# Reshaping a nanobody against a YdhG-like protein

The nanobody covers a patch of strands and loops on a YdhG-like domain-containing protein from Microbacteriaceae. The strands contribute small, aliphatic and neutral polar side chains, while the loops carry a tryptophan, histidines and several lysines and arginines. Every structure and binding outcome here is computed, and none is measured.

Target sequence: MTAAPSPDVDAYFAELEHPLKGVAVGLRELLLDAHPAVVESIKWKAPNYEVADDFATLNLRRPTAVQLVLHTGAKVKPEHPEIVVSAPPKPLTWPGRNRAVASFSSLAEFGDARDSLADIVGSWAEQVEA

Starting nanobody: EVQLVESGGGLVQAGGSLRLSCVASGIDDIIPEWAWYRQPPGNERDWVATIFLERPDYADSVKGRFTVSRDNAKNTLYLQMNSLEPEDTATYYCWDGWDEIWGQGTLVTVSS

Computed backbone of the complex, before any changes:
């Protein structure tokens, strides 16, 4: 079951003038399909995705790349889960034990990674919801 | 354009404390990933601490002595440095990880 689009995020994408908008749209579709409990919103002036807690935020501030930032929530809490996912063909960057970044500089690059990324994001959301 | 300006560096005796500030301008929202790095004289730039949204993380060498925090209303990142050691002597740089922008640095000298 795919989560319902949010009107605020619809408006964000309708107004988006980013050279890699196609990547951002593709990531949105992938995230809405990641887990039945997914809710999207605008946080930090960016598309944001949550289940039990925030788990993904898009970084669109630079025109040269679109980044998917996977995490386990914005706030300090007693336990943030350590996330374990399959190693994709294009390695994720891991700033921490529960924060990973996938960065795309072209639509082709996103297209090549899409299927493996869908599995990773689904697994990530499941681990945050759990 | 986002710009970062560090301040608060200076000369301090070992065991002392110092608070660094990094003020961001040219942005109308928070910086989700915001960090401190330091470059000791004659050495490479080393990571010190990061705050991601509200969550801090620290290099092992500074855990328990340094505290990173932020004030979003002032667009300011702080580094509270306690129990300073001569090995903490360095130029301290502020880094905006979201926009990939560096500040120009502020010098901290810890004397014995």
């Amino acid at each position: 079951m795919t989560a319902a689009p949010s009107p605020d995020v619809d408006a964000y994408f309708a107004e988006l003038e980013h050279p890699l908008k196609g990547v951002a749209v593709g990531l949105r579709e992938l995230l809405l399909d990641a887990h039945p409990a997914v809710v999207e919103s605008i946080k930090w002036k960016a598309p944001n995705y949550e289940v039990a807690d925030d788990f993904a935020t898009l970084n669109l501030r630079r025109p040269t790349a679109v980044q998917l930032v996977l995490h386990t929530g914005a706030k300090v809490k007693p336990e943030h889960p350590e996330i374990v996912v399959s190693a994709p063909p294009k390695p994720l960057t891991w700033p921490g034990r529960n924060r990973a970044v996938a960065s795309f500089s072209s639509l082709a690059e996103f297209g090549d990674a899409r299927d493996s990324l869908a599995d990773i994001v689904g697994s990530w959301a499941e681990q945050v919801e759990a | 354009e986002v710009q970062l300006v560090e301040s608060g560096g200076g000369l301090v005796q070992a065991g002392g404390s110092l608070r660094l500030s990094c003020v961001a301008s040219g942005i109308d929202d928070i910086i989700p990933e915001w960090a401190w790095y330091r470059q000791p004289p004659g050495n490479e730039r080393d990571w010190v601490a990061t705050i991601f949204l509200e969550r801090p993380d620290y290099a092992d060498s500074v855990k328990g002595r340094f505290t990173v925090s932020r004030d979003n209303a002032k667009n300011t990142l702080y580094l509270q440095m306690n129990s300073l050691e001569p090995e903490d002597t360095a130029t301290y740089y502020c880094w905006d990880g979201w926009d990939e922008i560096w500040g120009q640095g502020t010098l901290v000298t810890v004397s014995s």

Residues are numbered sequentially along each chain, without an antibody numbering scheme. Each variant is made from and compared with the parent sequence, meaning the best design so far. Substitutions are always in the binder.

## 1. E33L/R55I

Binder E33, in CDR1, forms a salt bridge with target R99. Binder R55, in CDR2, hydrogen-bonds to target T72, H80, N98 and the G73 backbone, and lies against A74, K75, V76 and H80.

The pair is predicted to be tolerated, and the parent sequence stays. L33 meets target P95, while I55 touches target A74, V76 and H80 and makes a backbone hydrogen bond to R99. The nanobody shifts, bringing its W47 and T50 to target P95, which may offset the lost polar contacts.

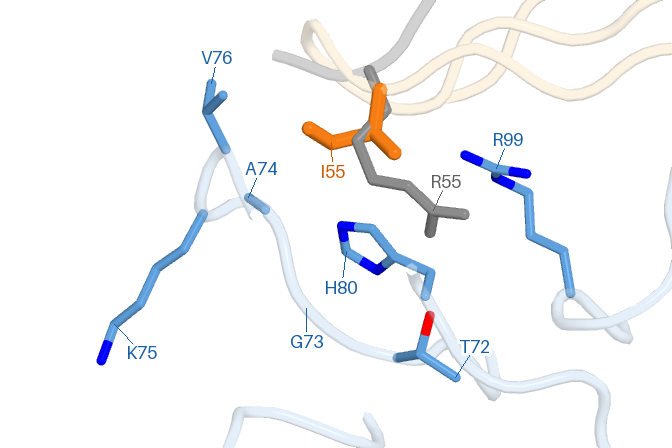
R55I near target A74, V76, H80 and R99, with the old side chain gray, the new one orange and target residues blue. Each close-up shows one of several predicted models, with close polar atoms joined by dashes; the text goes by what most predictions agree on, which may be fewer bonds.

## 2. E33T/R55V

Smaller, branched residues replace the glutamate that pairs with target R99 and the arginine that reaches target T72, H80 and N98.

Predicted affinity is about level, and neither substitution is kept. T33 only grazes target R99, while V55 rests on target A74, K75 and H80. A branched aliphatic residue may preserve enough of the arginine's packing, at least when position 33 also changes.

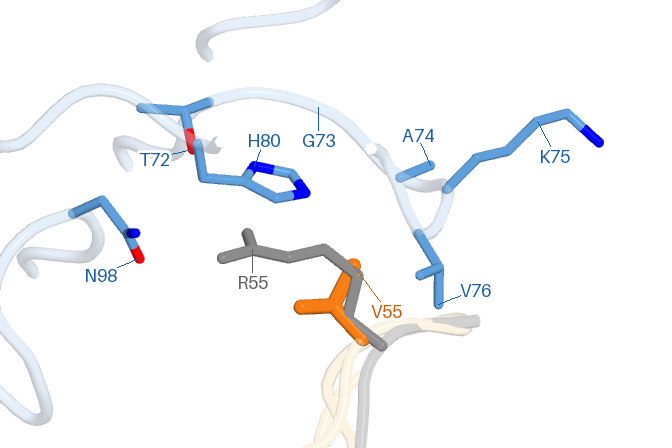
R55V beside target A74, K75 and H80.

## 3. F52M

The ring of binder F52, in CDR2, sits against target V69, H71 and R99.

With methionine, the nanobody is predicted to bind more weakly. M52 keeps only H71, and nearby binder E54 loses its backbone hydrogen bond to target A74. A flexible chain probably fills this site less well than a broad, rigid ring.

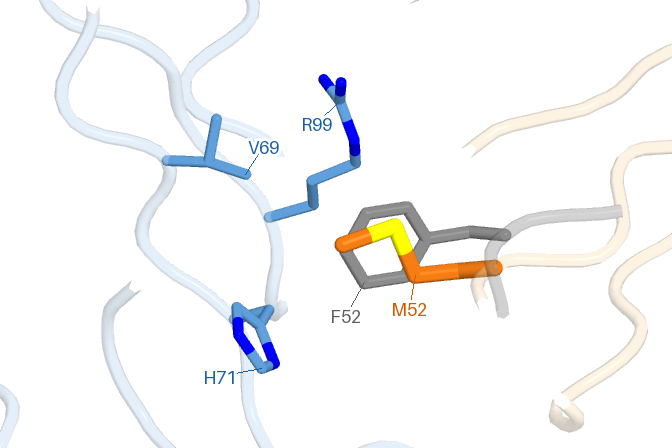
F52M among target V69, H71 and R99.

## 4. I27Y

Binder I27 lies in CDR1 at the edge of the interface, just brushing target R61.

Tyrosine is predicted to diminish binding. It finds no consistent partner on the target, and the contacts do not explain the decline.

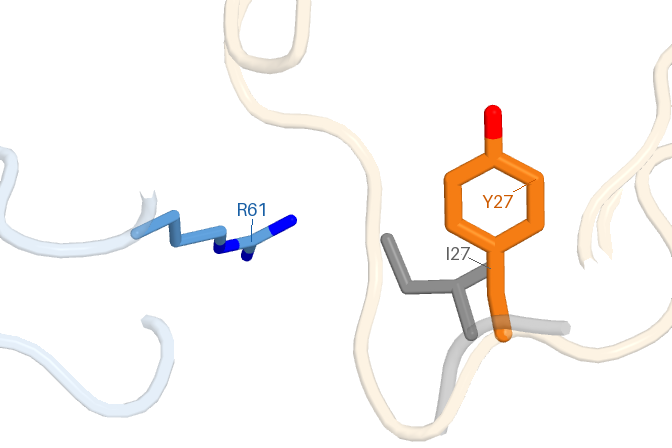
I27Y with target R61.

## 5. D29Y

Further along CDR1, binder D29 rests against target K45.

This variant is inferior by the score. Y29 touches target W44, K45 and R61 and hydrogen-bonds to R61, but binder I30 and E54 lose their backbone hydrogen bonds to the target. Accommodating the ring may cost more than its extra contacts return.

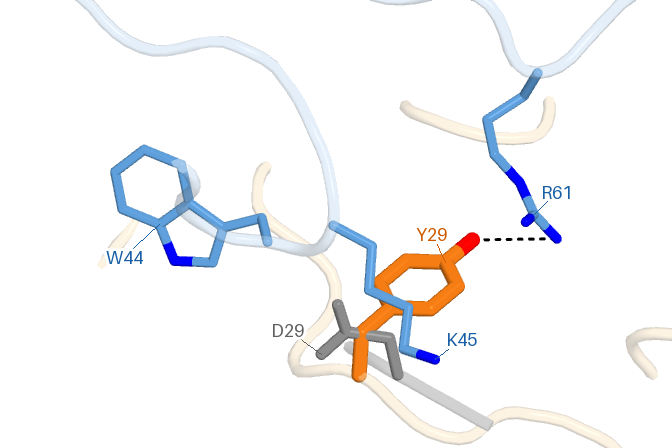
D29Y with target W44, K45 and R61.

## 6. R55G

Glycine removes the binder side chain that runs along the target loop from T72 to V76 and reaches H80 and N98.

Predicted affinity falls. G55 makes no lasting contact, and the backbone hydrogen bond between binder E54 and target A74 disappears. This lone substitution suggests that a side chain here helps seat CDR2 against the loop.

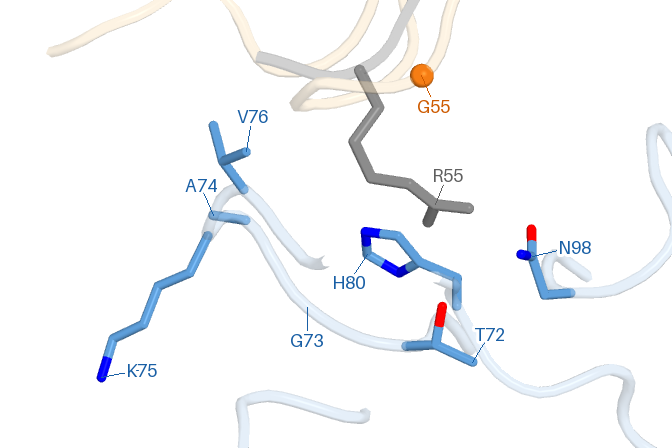
R55G beside target T72 to V76, H80 and N98.

## 7. I30V/F52H

Binder I30, in CDR1, touches target W44 and makes a backbone hydrogen bond to target R61. Binder F52 covers target V69, H71 and R99.

The combination is predicted to be severely damaging. V30 scarcely reaches W44 or R61, and H52 contacts target A74 in place of its former partners. Histidine may be too small and polar for that site, although the effects cannot be separated here.

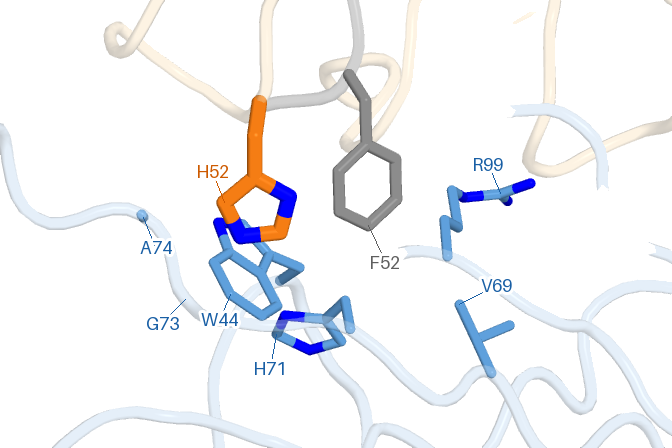
F52H with target V69, H71, A74 and R99.

## 8. E54L

Binder E54, in CDR2, pairs backbone to backbone with target A74 and leans on target K75.

Leucine is predicted to weaken binding. It makes only glancing contact with A74, and binder R55 loses its bond to the target G73 backbone. Leucine has the same backbone groups as glutamate, so the acidic side chain may help position them through attraction to K75.

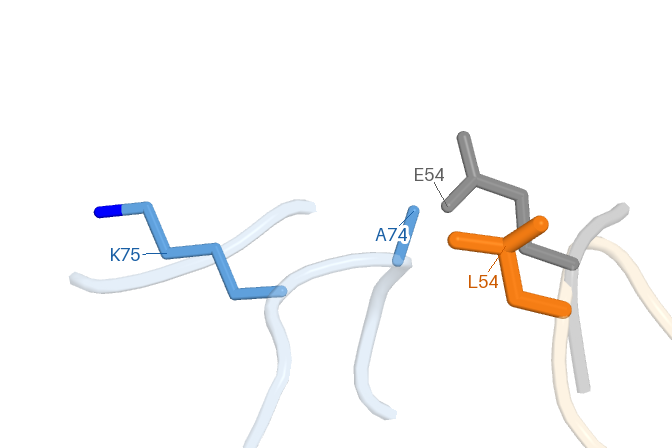
E54L beside target A74 and K75.

## 9. I30F/R55F

Phenylalanines replace binder I30, which contacts target W44 and R61, and binder R55, which bonds to target T72, G73, H80 and N98.

Predicted affinity falls sharply. F30 still touches W44 but loses the bond to R61, F55 keeps only H80, and binder E54 loses its hold on target A74 and K75. One or both rings probably fit poorly.

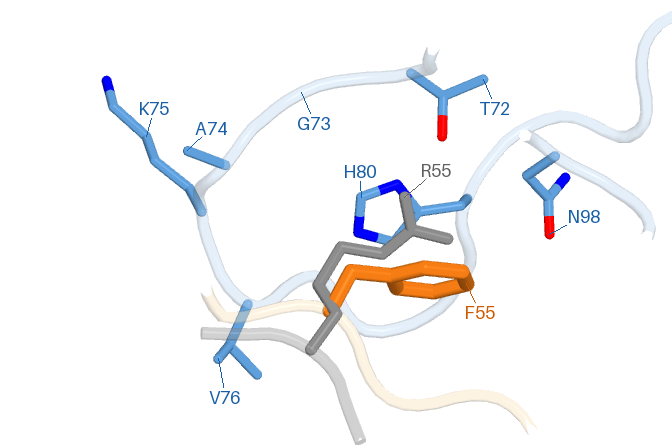
R55F near target A74, K75, H80 and N98.

## 10. D29N/R55Y

This variant removes the charges of binder D29, next to target K45, and binder R55, along the target loop around A74.

It is far inferior by the score. N29 contacts target W44 instead, Y55 touches only target H80, and binder E54 parts from target K75. Like phenylalanine, tyrosine seems unable to follow the loop, though D29N may share the blame.

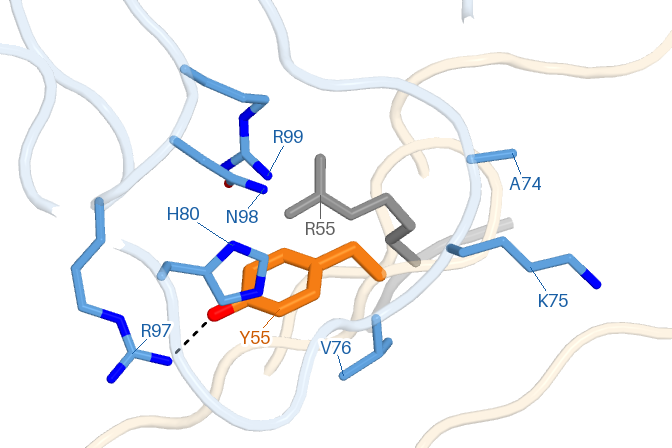
R55Y near target A74, K75, V76 and H80.

## 11. F52V/E100D

Binder F52 lies on target V69, H71 and R99, while binder E100, in CDR3, touches target R62 and forms a salt bridge with it. Both substitutions shorten the side chain.

The variant is predicted to bind much more weakly. It cannot be placed reliably on the target, so there are no new contacts to interpret. Loss of the ring is a plausible contributor, given F52M.

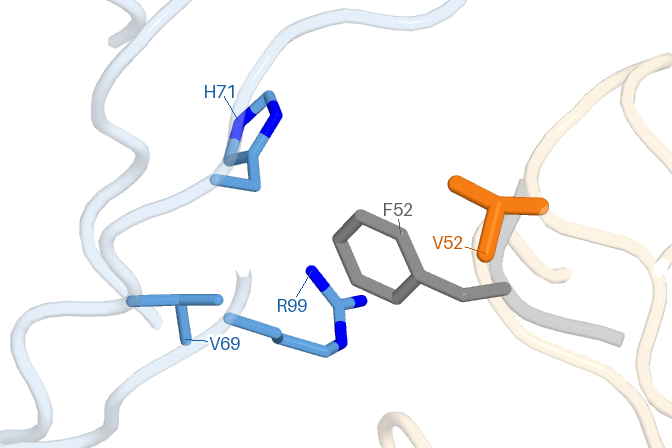
F52V with target V69, H71 and R99.

## 12. I30V/L53M

Binder I30 and L53 both touch target W44, from CDR1 and CDR2 respectively. I30 also bonds through its backbone to target R61, and L53 touches target A74.

Together the substitutions are predicted to boost binding, and this variant becomes the parent sequence. V30 preserves the isoleucine's contacts, while M53 keeps the leucine's and adds target T57 and H71. Binder P32 and framework R70 also settle against W44. The longer, unbranched methionine may reach surface that leucine cannot, but neither substitution is tested alone.

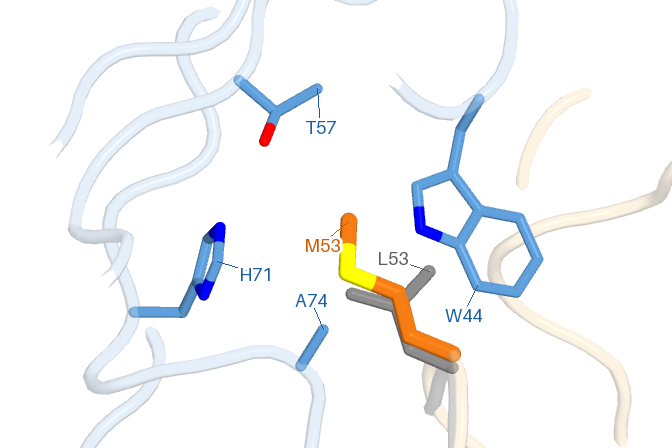
L53M among target W44, T57, H71 and A74.

## 13. V30E/R55N

Binder V30 contacts target W44 and R61, and binder R55 still bonds to target T72, G73, H80 and N98.

This pair is predicted to be highly damaging. E30 hardly meets the target, N55 holds only H80, and binder M53 loses target T57 and H71. New salt bridges from binder D57 and D60 to target R97 do not compensate. A carboxylate probably suits the tryptophan surface poorly, and asparagine lacks arginine's reach.

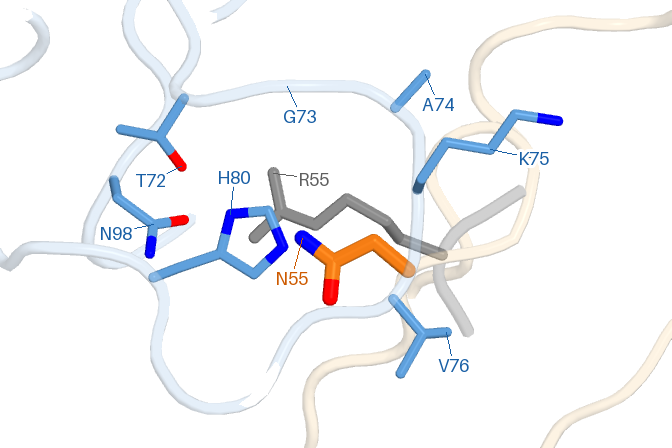
R55N near target T72, G73, H80 and N98.

## 14. M53L/R55N

Binder M53, which spans target W44, T57, H71 and A74, reverts to leucine. Asparagine replaces the arginine lying along target A74, K75 and H80.

Predicted affinity drops. L53 touches only W44 and A74, while N55 meets H80 and hydrogen-bonds to target N98. Binder V30 and E54 lose their backbone bonds to the target, suggesting that the shorter side chains leave both CDR1 and CDR2 less well seated.

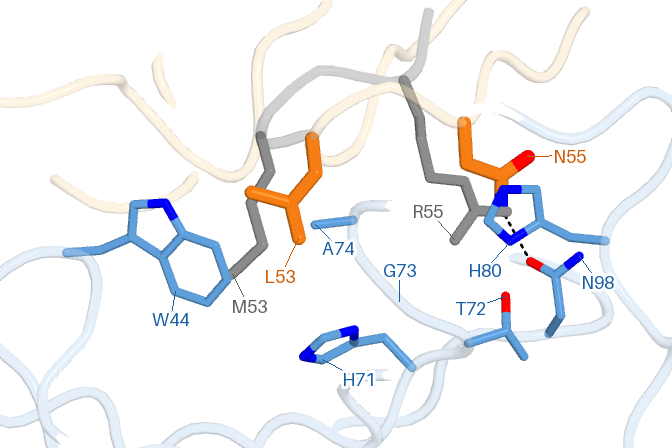
M53L/R55N with target W44, H71, A74, H80 and N98.

## 15. M53P/R55N

Proline replaces the methionine that contacts target W44, T57, H71 and A74, and the arginine bonded to target T72, G73, H80 and N98 again becomes asparagine.

The result is much inferior by the score. P53 retains W44 and A74, N55 engages only H80, and binder R70 leaves W44. Since variant 14 differs only at position 53, proline's constrained backbone may account for the larger decline.

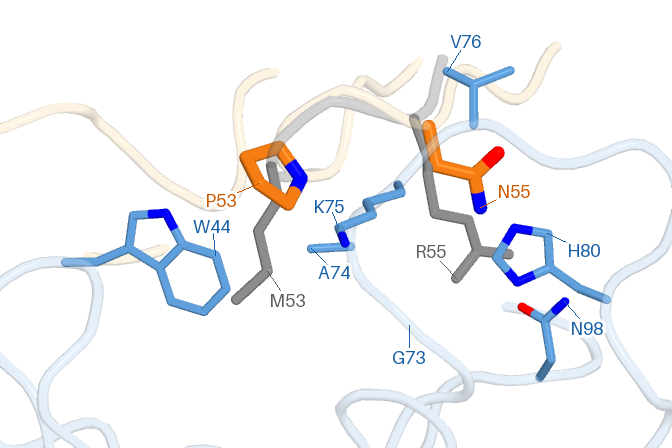
M53P/R55N with target W44, A74 and H80.

## 16. E100V

In CDR3, binder E100 lies against target R62 and pairs with its positive charge.

Valine is predicted to be advantageous, and it joins V30 and M53 in the parent sequence. V100 still touches R62, binder P32 gains target R61, and binder W98 gains target L58. The R62 salt bridge goes, as do one between binder D29 and target R61 and the backbone bonds from binder V30 and W98. Exposed salt bridges often yield little net benefit because water competes for the charges, so improved packing may outweigh these losses.

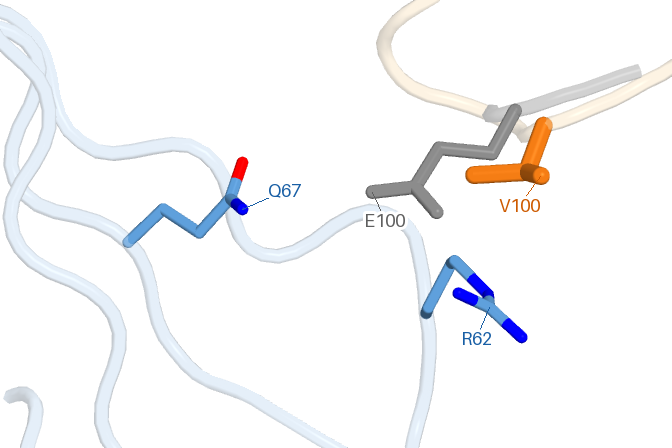
E100V beside target R62 and Q67.

## 17. F52Q/R55V

Binder F52 still covers target V69, H71 and R99, and binder R55 follows the target loop from T72 to V76.

The pair is predicted to diminish binding greatly. Q52 keeps only R99, V55 touches only target A74, and binder E54 loses target A74 and K75. Valine at 55 is tolerated in variant 2, which points toward the missing ring, although the surrounding sequence differs.

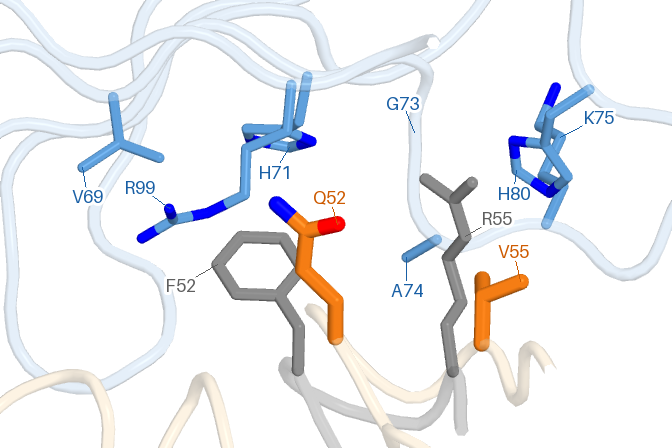
F52Q/R55V with target V69, H71, A74 and R99.

## What the predictions favor

The best design is variant 16, which carries I30V/L53M/E100V and is predicted to bind more tightly than the starting nanobody.

Final sequence: EVQLVESGGGLVQAGGSLRLSCVASGIDDVIPEWAWYRQPPGNERDWVATIFMERPDYADSVKGRFTVSRDNAKNTLYLQMNSLEPEDTATYYCWDGWDVIWGQGTLVTVSS

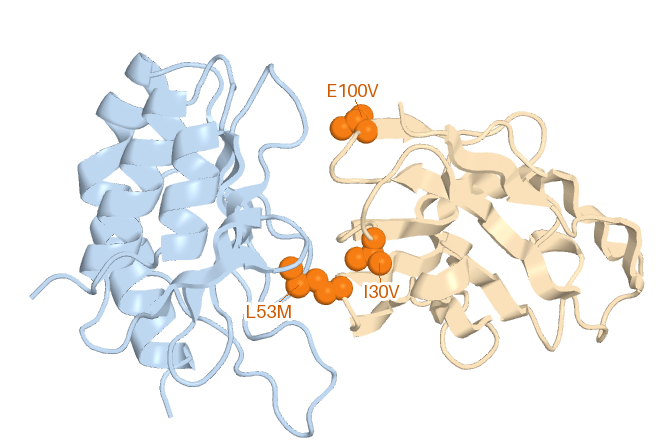
The final complex, with the target pale blue, the binder pale orange and the side chains that differ from the start as orange spheres.

In CDR2, the predictions favor phenylalanine at 52 against target V69, H71 and R99, since every variant replacing it fares worse. They also favor methionine at 53 together with valine at 30 in CDR1, both against target W44. Glutamate is preferred to leucine at 54, where the backbone bonds to target A74. Arginine at 55 supplies both packing and hydrogen bonds, though isoleucine and valine are tolerated alongside substitutions at 33.

In CDR3, valine is preferred to glutamate at 100, despite the neighboring target R62. Binder W98 covers target T57, L58, N59, R61 and V69, and binder D99 forms a salt bridge with R61. In CDR1, D28 and E33 pair with target K45 and R99 respectively. These contacts are modelled, but positions 28, 98 and 99 are never varied.

The predictions argue against tyrosine at binder positions 27 or 29 and glycine at 55. On evidence from paired substitutions, they also disfavor aromatic residues or asparagine at 55, proline at 53, and phenylalanine or glutamate at 30. Overall, they favor added nonpolar packing that leaves CDR2 seated against the target loop around A74.